# Editing a nanobody against a Paracoccaceae protein

The target is a regulator of ribonuclease activity B domain-containing protein from Paracoccaceae.

Target sequence: MSDWDYEHQKAVTALTLKQIAEEGDLDEAVEVTLDLEFLPGDGADAEACAKALTSFGYEVEVQEDGMISASIGGVPLTLDGVWTQEERATKIALTRGYTPDGWGFWEP

Starting nanobody, numbered sequentially along the chain: QVQLQESGGGLVQAGGSLRLSCAASGNIDILFYMGWYRQAPGKEREFVAAIRRRGRAKYADSVKGRFTISRDNAKNTVYLQMNSLKPEDTAVYYCASSNRLYWGQGTQVTVSS

Predicted structure:
Amino acid sequence: MSDWDYEHQKAVTALTLKQIAEEGDLDEAVEVTLDLEFLPGDGADAEACAKALTSFGYEVEVQEDGMISASIGGVPLTLDGVWTQEERATKIALTRGYTPDGWGFWEP
Amino acid sequence: QVQLQESGGGLVQAGGSLRLSCAASGNIDILFYMGWYRQAPGKEREFVAAIRRRGRAKYADSVKGRFTISRDNAKNTVYLQMNSLKPEDTAVYYCASSNRLYWGQGTQVTVSS
């Protein structure tokens, strides 16, 4: 059973989005391809985690160091848009031994 | 604050090679990606390549197989090796961070036929 602090994670995401809105070069209505990253813990099951994330629509890569990245396009750059994806992917990953290691985007 | 400084641009004939560098300084622990965009005159800025802190790279389709991005974490420097250059690669190349928050000043690459 995970005691993961989703409230803190969401608060960090909200602050990051505020910085992007204030200092970034993008319009407020933009959609991005969101990249989410997860680190393996003890007993992490990369195949199961990747399969589960893929079934939810993420494009998934398992890296040589065991980290997993998950990507999904068409995400509004808003707290609701980003948090919807971050929360869902985090819940999936935690049950397979992975912990969230942040998010970002490179493209609209 | 993060500062990005590009170098390595120049003039080269078609089929030639150039290597761009981007050195990062400041509060660099917050960078997920470093990478490159480019902008040709009269065109929109376009994605070229990006690399994660841990070495995973991605590329625009137009440069796959010709360009290689790499990262030296000890120097906080990202490199773009550009081979088999074409006149269509002529542009100002910009180093950038993830979430498009930090940008370098740009370095000109000109490929003559």

Every structure and binding outcome here is a computer prediction rather than a measurement.

## CDR3 and the target's helix

Is the Leu101Ile variant predicted to be a stronger binder than the starting design, our baseline? No, it binds about as well in the model. In CDR3, Leu101 rests against Gln19, Ile20 and Glu23 on a target helix. Isoleucine, equally large and nonpolar, keeps the first two contacts, so either shape seems acceptable. The baseline stays.

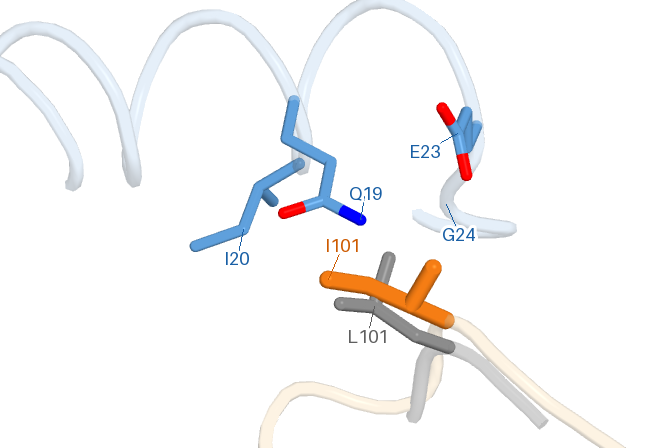
Leu101Ile beside the target's Gln19, Ile20 and Glu23, with the old side chain gray, the new one orange and target residues blue. In every panel, a dashed line is a polar contact in that particular model; the text goes by what most predictions agree on, which may be fewer bonds.

Where does Asn99Ile stand relative to the baseline? Behind it in predicted binding. Asn99 touches the target's Ile20 and Phe105 and hydrogen-bonds to the Phe105 backbone. Isoleucine has no polar side chain and branches close to its own backbone, either of which might disturb this fit. The variant cannot be placed reliably, so the cause remains uncertain.

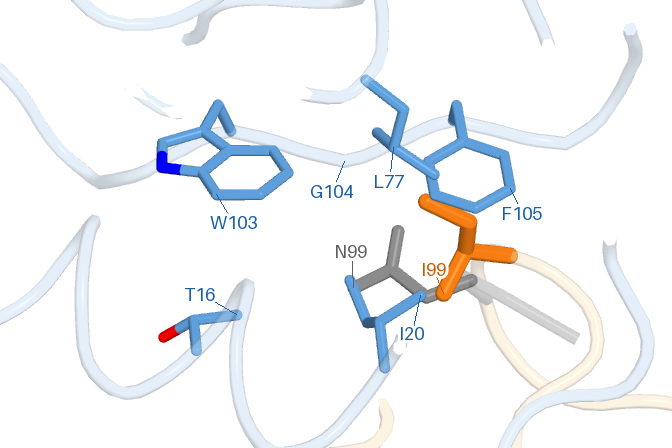
Asn99Ile laid onto the earlier design's pose, near the target's Ile20, Gly104 and Phe105.

## CDR2 and the acidic strands

Does Arg52His/Arg54Ala/Lys58Asn weaken or strengthen the binder's grip? The prediction is that it weakens it. These CDR2 residues form salt bridges with the target's Glu37, Asp65 and Asp35, respectively. Stripping positive charge from opposite an acidic surface is a plausible cause, but no dependable pose emerges and no single edit can be blamed.

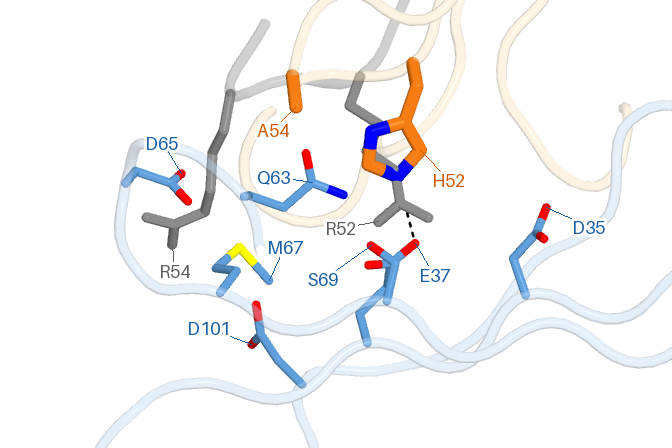
Arg52His and Arg54Ala near the target's Asp35, Glu37, Asp65 and Met67.

Does Arg56Ile give better affinity than the baseline has? Yes, better predicted affinity. This CDR2 residue gives up a salt bridge with the target's Glu61 and settles against Gln63, while the binder's Phe32, Tyr33 and Arg52 gain contacts. Exposed salt bridges often contribute little, and a compact side chain may let the neighbors seat better. Arg56Ile joins the baseline.

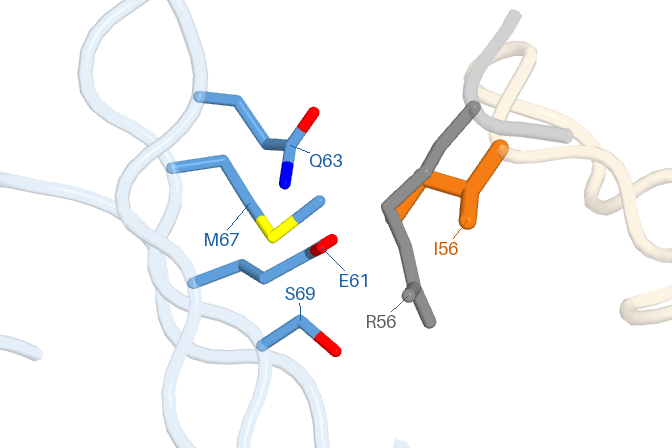
Arg56Ile with the target's Glu61 and Gln63.

## The central strands and the loop at Asp25

Is Phe32Arg a stronger binder? No, it is predicted to be much weaker. Phe32, in CDR1, lies across the target's Asp35, Glu37, Trp103 and Gly104. Arginine trades all that for a salt bridge with the target's Asp101, and neighboring contacts also slip. Even among acids, this spot apparently needs a broad nonpolar face more than a charge.

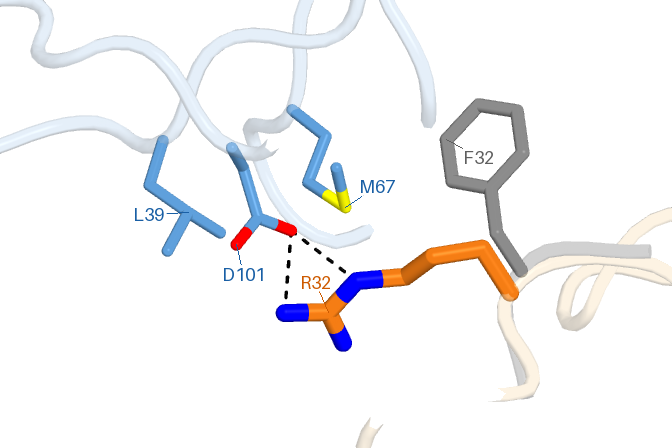
Phe32Arg, with the old binder laid onto the new pose, near the target's Leu39, Met67 and Asp101.

Where does Arg100Gly rank against the baseline? Far behind in modelled binding. Arg100, in CDR3, lies along the target's Asp25 and Leu26 and pairs with the Asp25 charge. Glycine only grazes Asp25, and the binder's Asn99 loses its backbone-to-backbone hydrogen bond with the target's Phe105. This suggests that the arginine helps hold the loop in place.

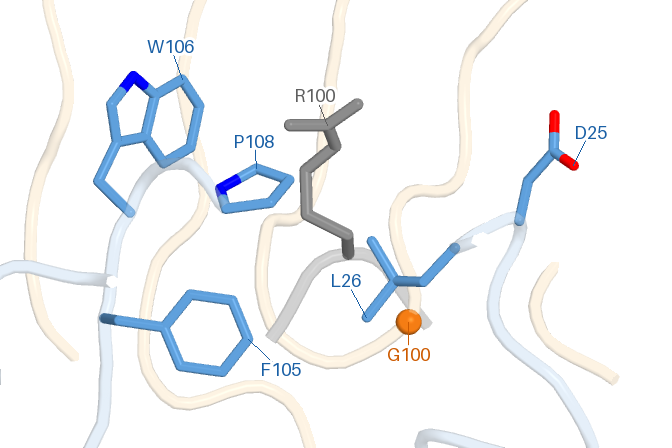
Arg100Gly beside the target's Asp25, Leu26 and Phe105.

## Between the helix and Phe105

What does Ile30Asn/Asn99Phe/Leu101Ile do to the grip? It strengthens it, in the prediction. Phe99 gives up the asparagine's hydrogen bonds but reaches the target's Thr16, Ile20, Trp103, Gly104 and Phe105, spanning the helix and the neighboring strand. Asn30, in CDR1, only brushes the target's Gln19, and Ile101 makes the same contacts as the leucine.

The ring is a likely contributor, since it may fill space that isoleucine at 99 could not, but this round does not isolate it. All three edits enter the baseline.

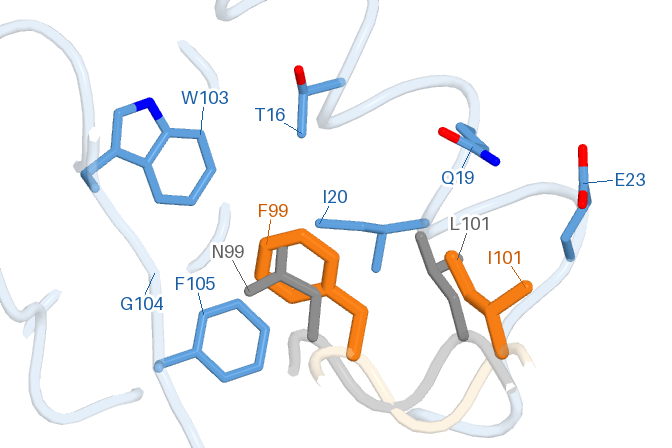
Asn99Phe and Leu101Ile against the target's Thr16, Gln19, Ile20, Trp103 and Phe105.

## The charged and aromatic contacts

Does Arg52Tyr/Arg100Asn/Ile101His improve affinity? No, the predicted affinity is far poorer. In the baseline, Arg52 bridges the target's Asp35 and Glu37 and hydrogen-bonds to Ser69, while Arg100 pairs with Asp25. The edits remove both charges and put a polar ring against the helix. With no trustworthy pose, their effects cannot be separated.

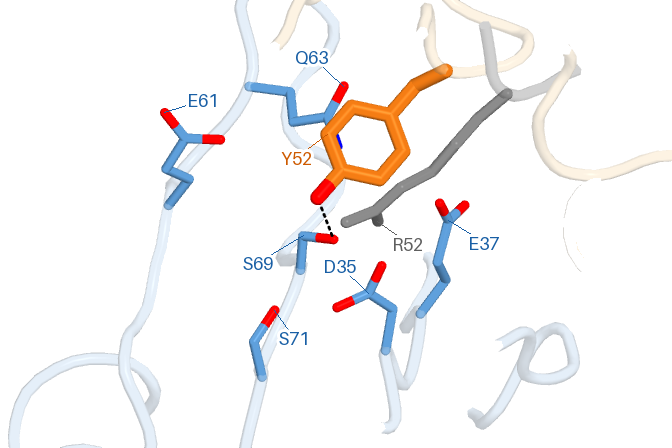
Arg52Tyr among the target's Asp35, Glu37 and Ser69.

Is Arg100Ile a stronger binder? No, the model makes it much weaker. Isoleucine leaves the target's Asp25 and Leu26 and touches Glu107 instead, while the binder's Phe99 and Ile101 each lose a contact. Since glycine also fares badly here, the position seems to need arginine's reach and charge, which nonpolar bulk cannot replace.

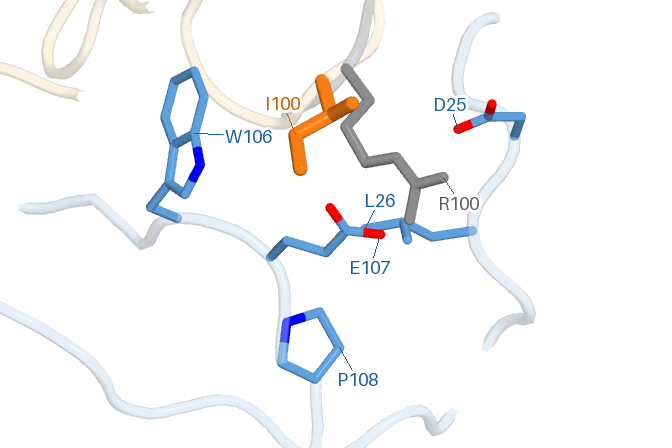
Arg100Ile with the target's Asp25, Leu26 and Glu107.

Where does Tyr33Trp/Ile56Ser/Phe99Leu stand? Far behind the baseline in predicted binding. Tyr33, in CDR1, hydrogen-bonds to the target's Asp35 and leans on Phe105 and Trp106. Tryptophan is bulkier and lacks that hydroxyl, while serine and leucine offer less nonpolar surface than the residues they replace. Any of these could matter, and the modelled placement is too uncertain to say which.

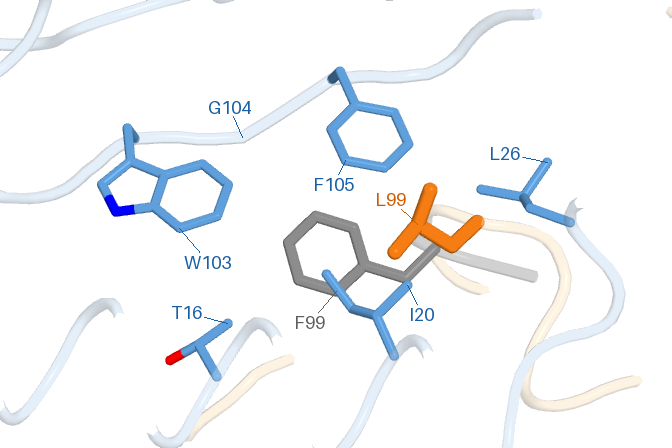
Phe99Leu laid onto the earlier design's pose, near the target's Thr16, Ile20, Trp103 and Phe105.

## Around the target's Trp106

Does Ser97His loosen or tighten the grip? It is predicted to loosen it. Both residues make only glancing contact with the target's Trp106. However, the binder's Phe99 loses the target's Trp103 and Gly104, and Arg100 loses its salt bridge with Asp25. A larger side chain may therefore distort CDR3 from its base.

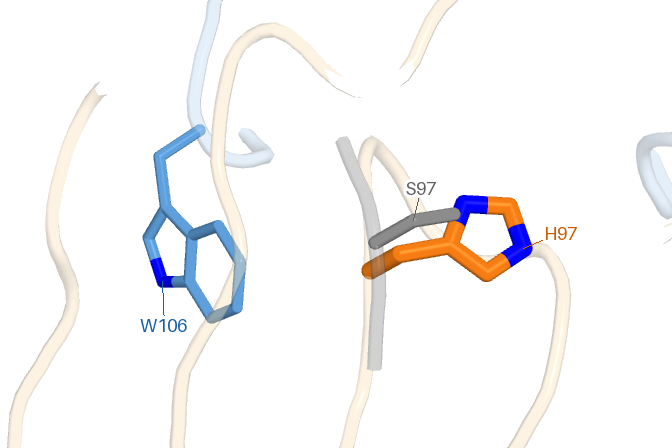
Ser97His near the target's Trp106.

Does Tyr33Leu/Lys58Gly/Phe99Ser bring better affinity? No, far poorer affinity is expected. Lys58 has little contact with the target in the baseline, but Tyr33 and Phe99 both meet the target's Phe105. Losing both rings and the tyrosine's hydrogen bond probably costs more, though the variant yields no reliable structure to check.

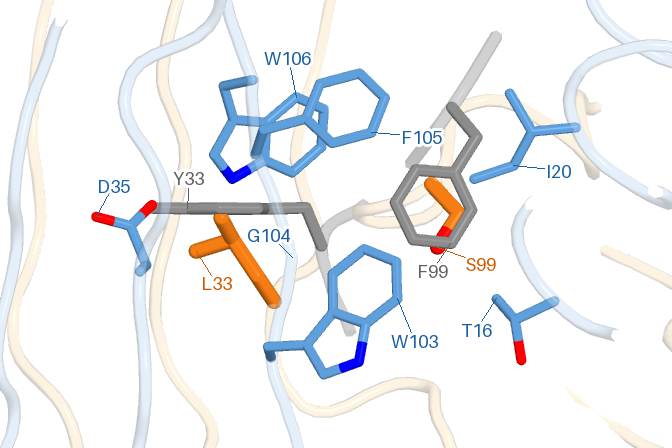
Phe99Ser and Tyr33Leu near the target's Ile20, Asp35, Phe105 and Trp106.

Is Gly35Arg/Arg52Lys/Arg53Thr a stronger binder? No, it is much weaker in the model. Gly35, in CDR1, sits close to the target's Trp106, where arginine may not fit. Lys52 keeps the charge but loses arginine's forked hydrogen-bonding tip, and Thr53 cannot keep Arg53's salt bridge with the target's Asp101. These are only candidate causes, because the pose is unresolved.

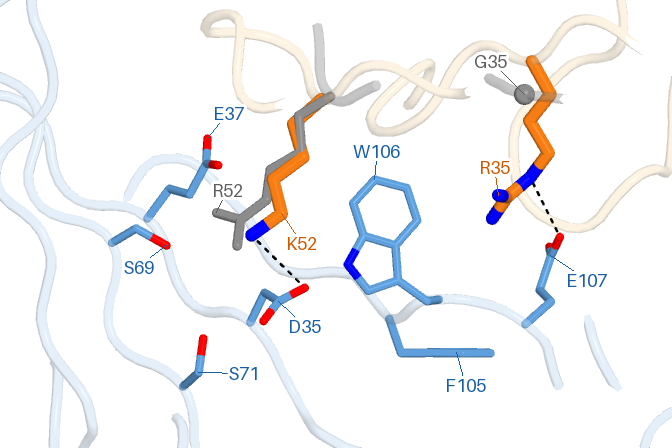
Arg52Lys and Gly35Arg near the target's Asp35, Glu37, Ser69 and Trp106.

How does Tyr33Phe/Ser97His/Ser98Ala compare with the baseline? It falls far behind in predicted binding. Ser97His is already unfavorable alone, and Ser98 only skims the target's Phe105 and Trp106. Phe33 keeps the ring but lacks the hydroxyl that bonds to the target's Asp35. That may deepen the loss, although there is no firm pose to confirm it.

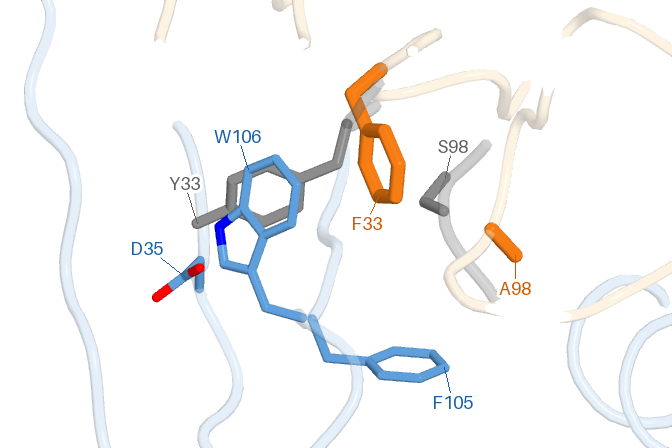
Tyr33Phe and Ser98Ala beside the target's Asp35, Phe105 and Trp106.

Does Ser97Val weaken or strengthen the grip? It weakens the modelled grip. Serine hardly reaches the target's Trp106 and valine makes no lasting contact, so the contacts do not explain the drop. Together with the histidine result, it suggests that the loop prefers a small serine here.

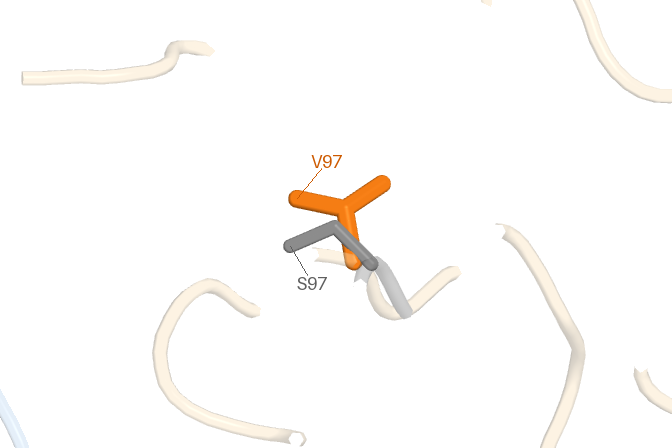
Ser97Val, with no target residue close enough to be drawn.

Does Tyr33Phe/Ser98Val/Arg100Ile offer better affinity? No, the computed affinity is far poorer. Arg100Ile alone causes a large drop, with the loss of its salt bridge to the target's Asp25. The variant has no credible pose, so this round says little about the missing hydroxyl at 33 or the added bulk at 98.

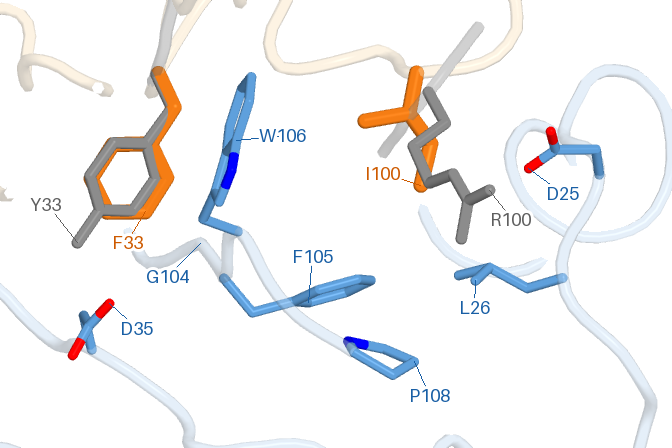
Arg100Ile and Tyr33Phe laid onto the earlier design's pose, near the target's Asp25, Leu26, Asp35 and Trp106.

## What this target wants

The best design carries Ile30Asn/Arg56Ile/Asn99Phe/Leu101Ile. It is predicted to bind far better than the start, with moderate confidence in the modelled interface.

Final sequence: QVQLQESGGGLVQAGGSLRLSCAASGNIDNLFYMGWYRQAPGKEREFVAAIRRRGIAKYADSVKGRFTISRDNAKNTVYLQMNSLKPEDTAVYYCASSFRIYWGQGTQVTVSS

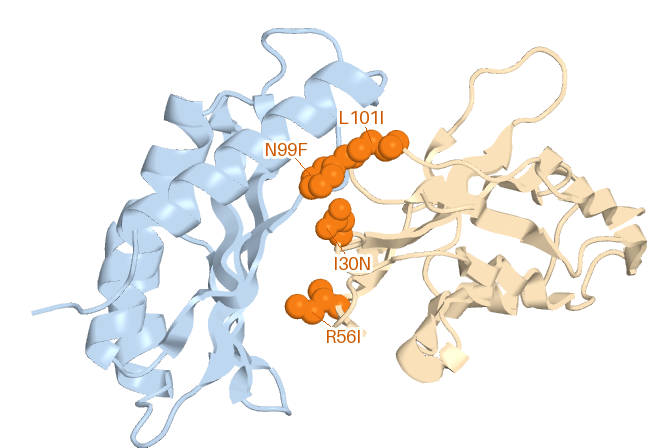
The whole final complex, with the target pale blue, the binder pale orange and side chains that differ from the start as orange spheres.

The predictions favor an aromatic center. The binder's Phe32 covers the target's central strands, and Phe99, supported only as part of a combined edit, spans the helix and Phe105. Tyr33, Tyr37, Phe47 and Ala50 surround the target's Trp106, with Tyr33 also bonding to Asp35.

Around that center, they favor positive charges that meet specific acids. The clearest case is the binder's Arg100, facing the target's Asp25. Arginines 52, 53 and 54 engage the target's Asp35, Glu37 and Asp101, though they are only ever edited in groups. Position 56 does better with isoleucine than arginine, and 101 accepts leucine or isoleucine.

The predictions argue against arginine at binder position 32, isoleucine at 99, removing Arg100, enlarging Ser97, and stripping several charged or aromatic contacts at once.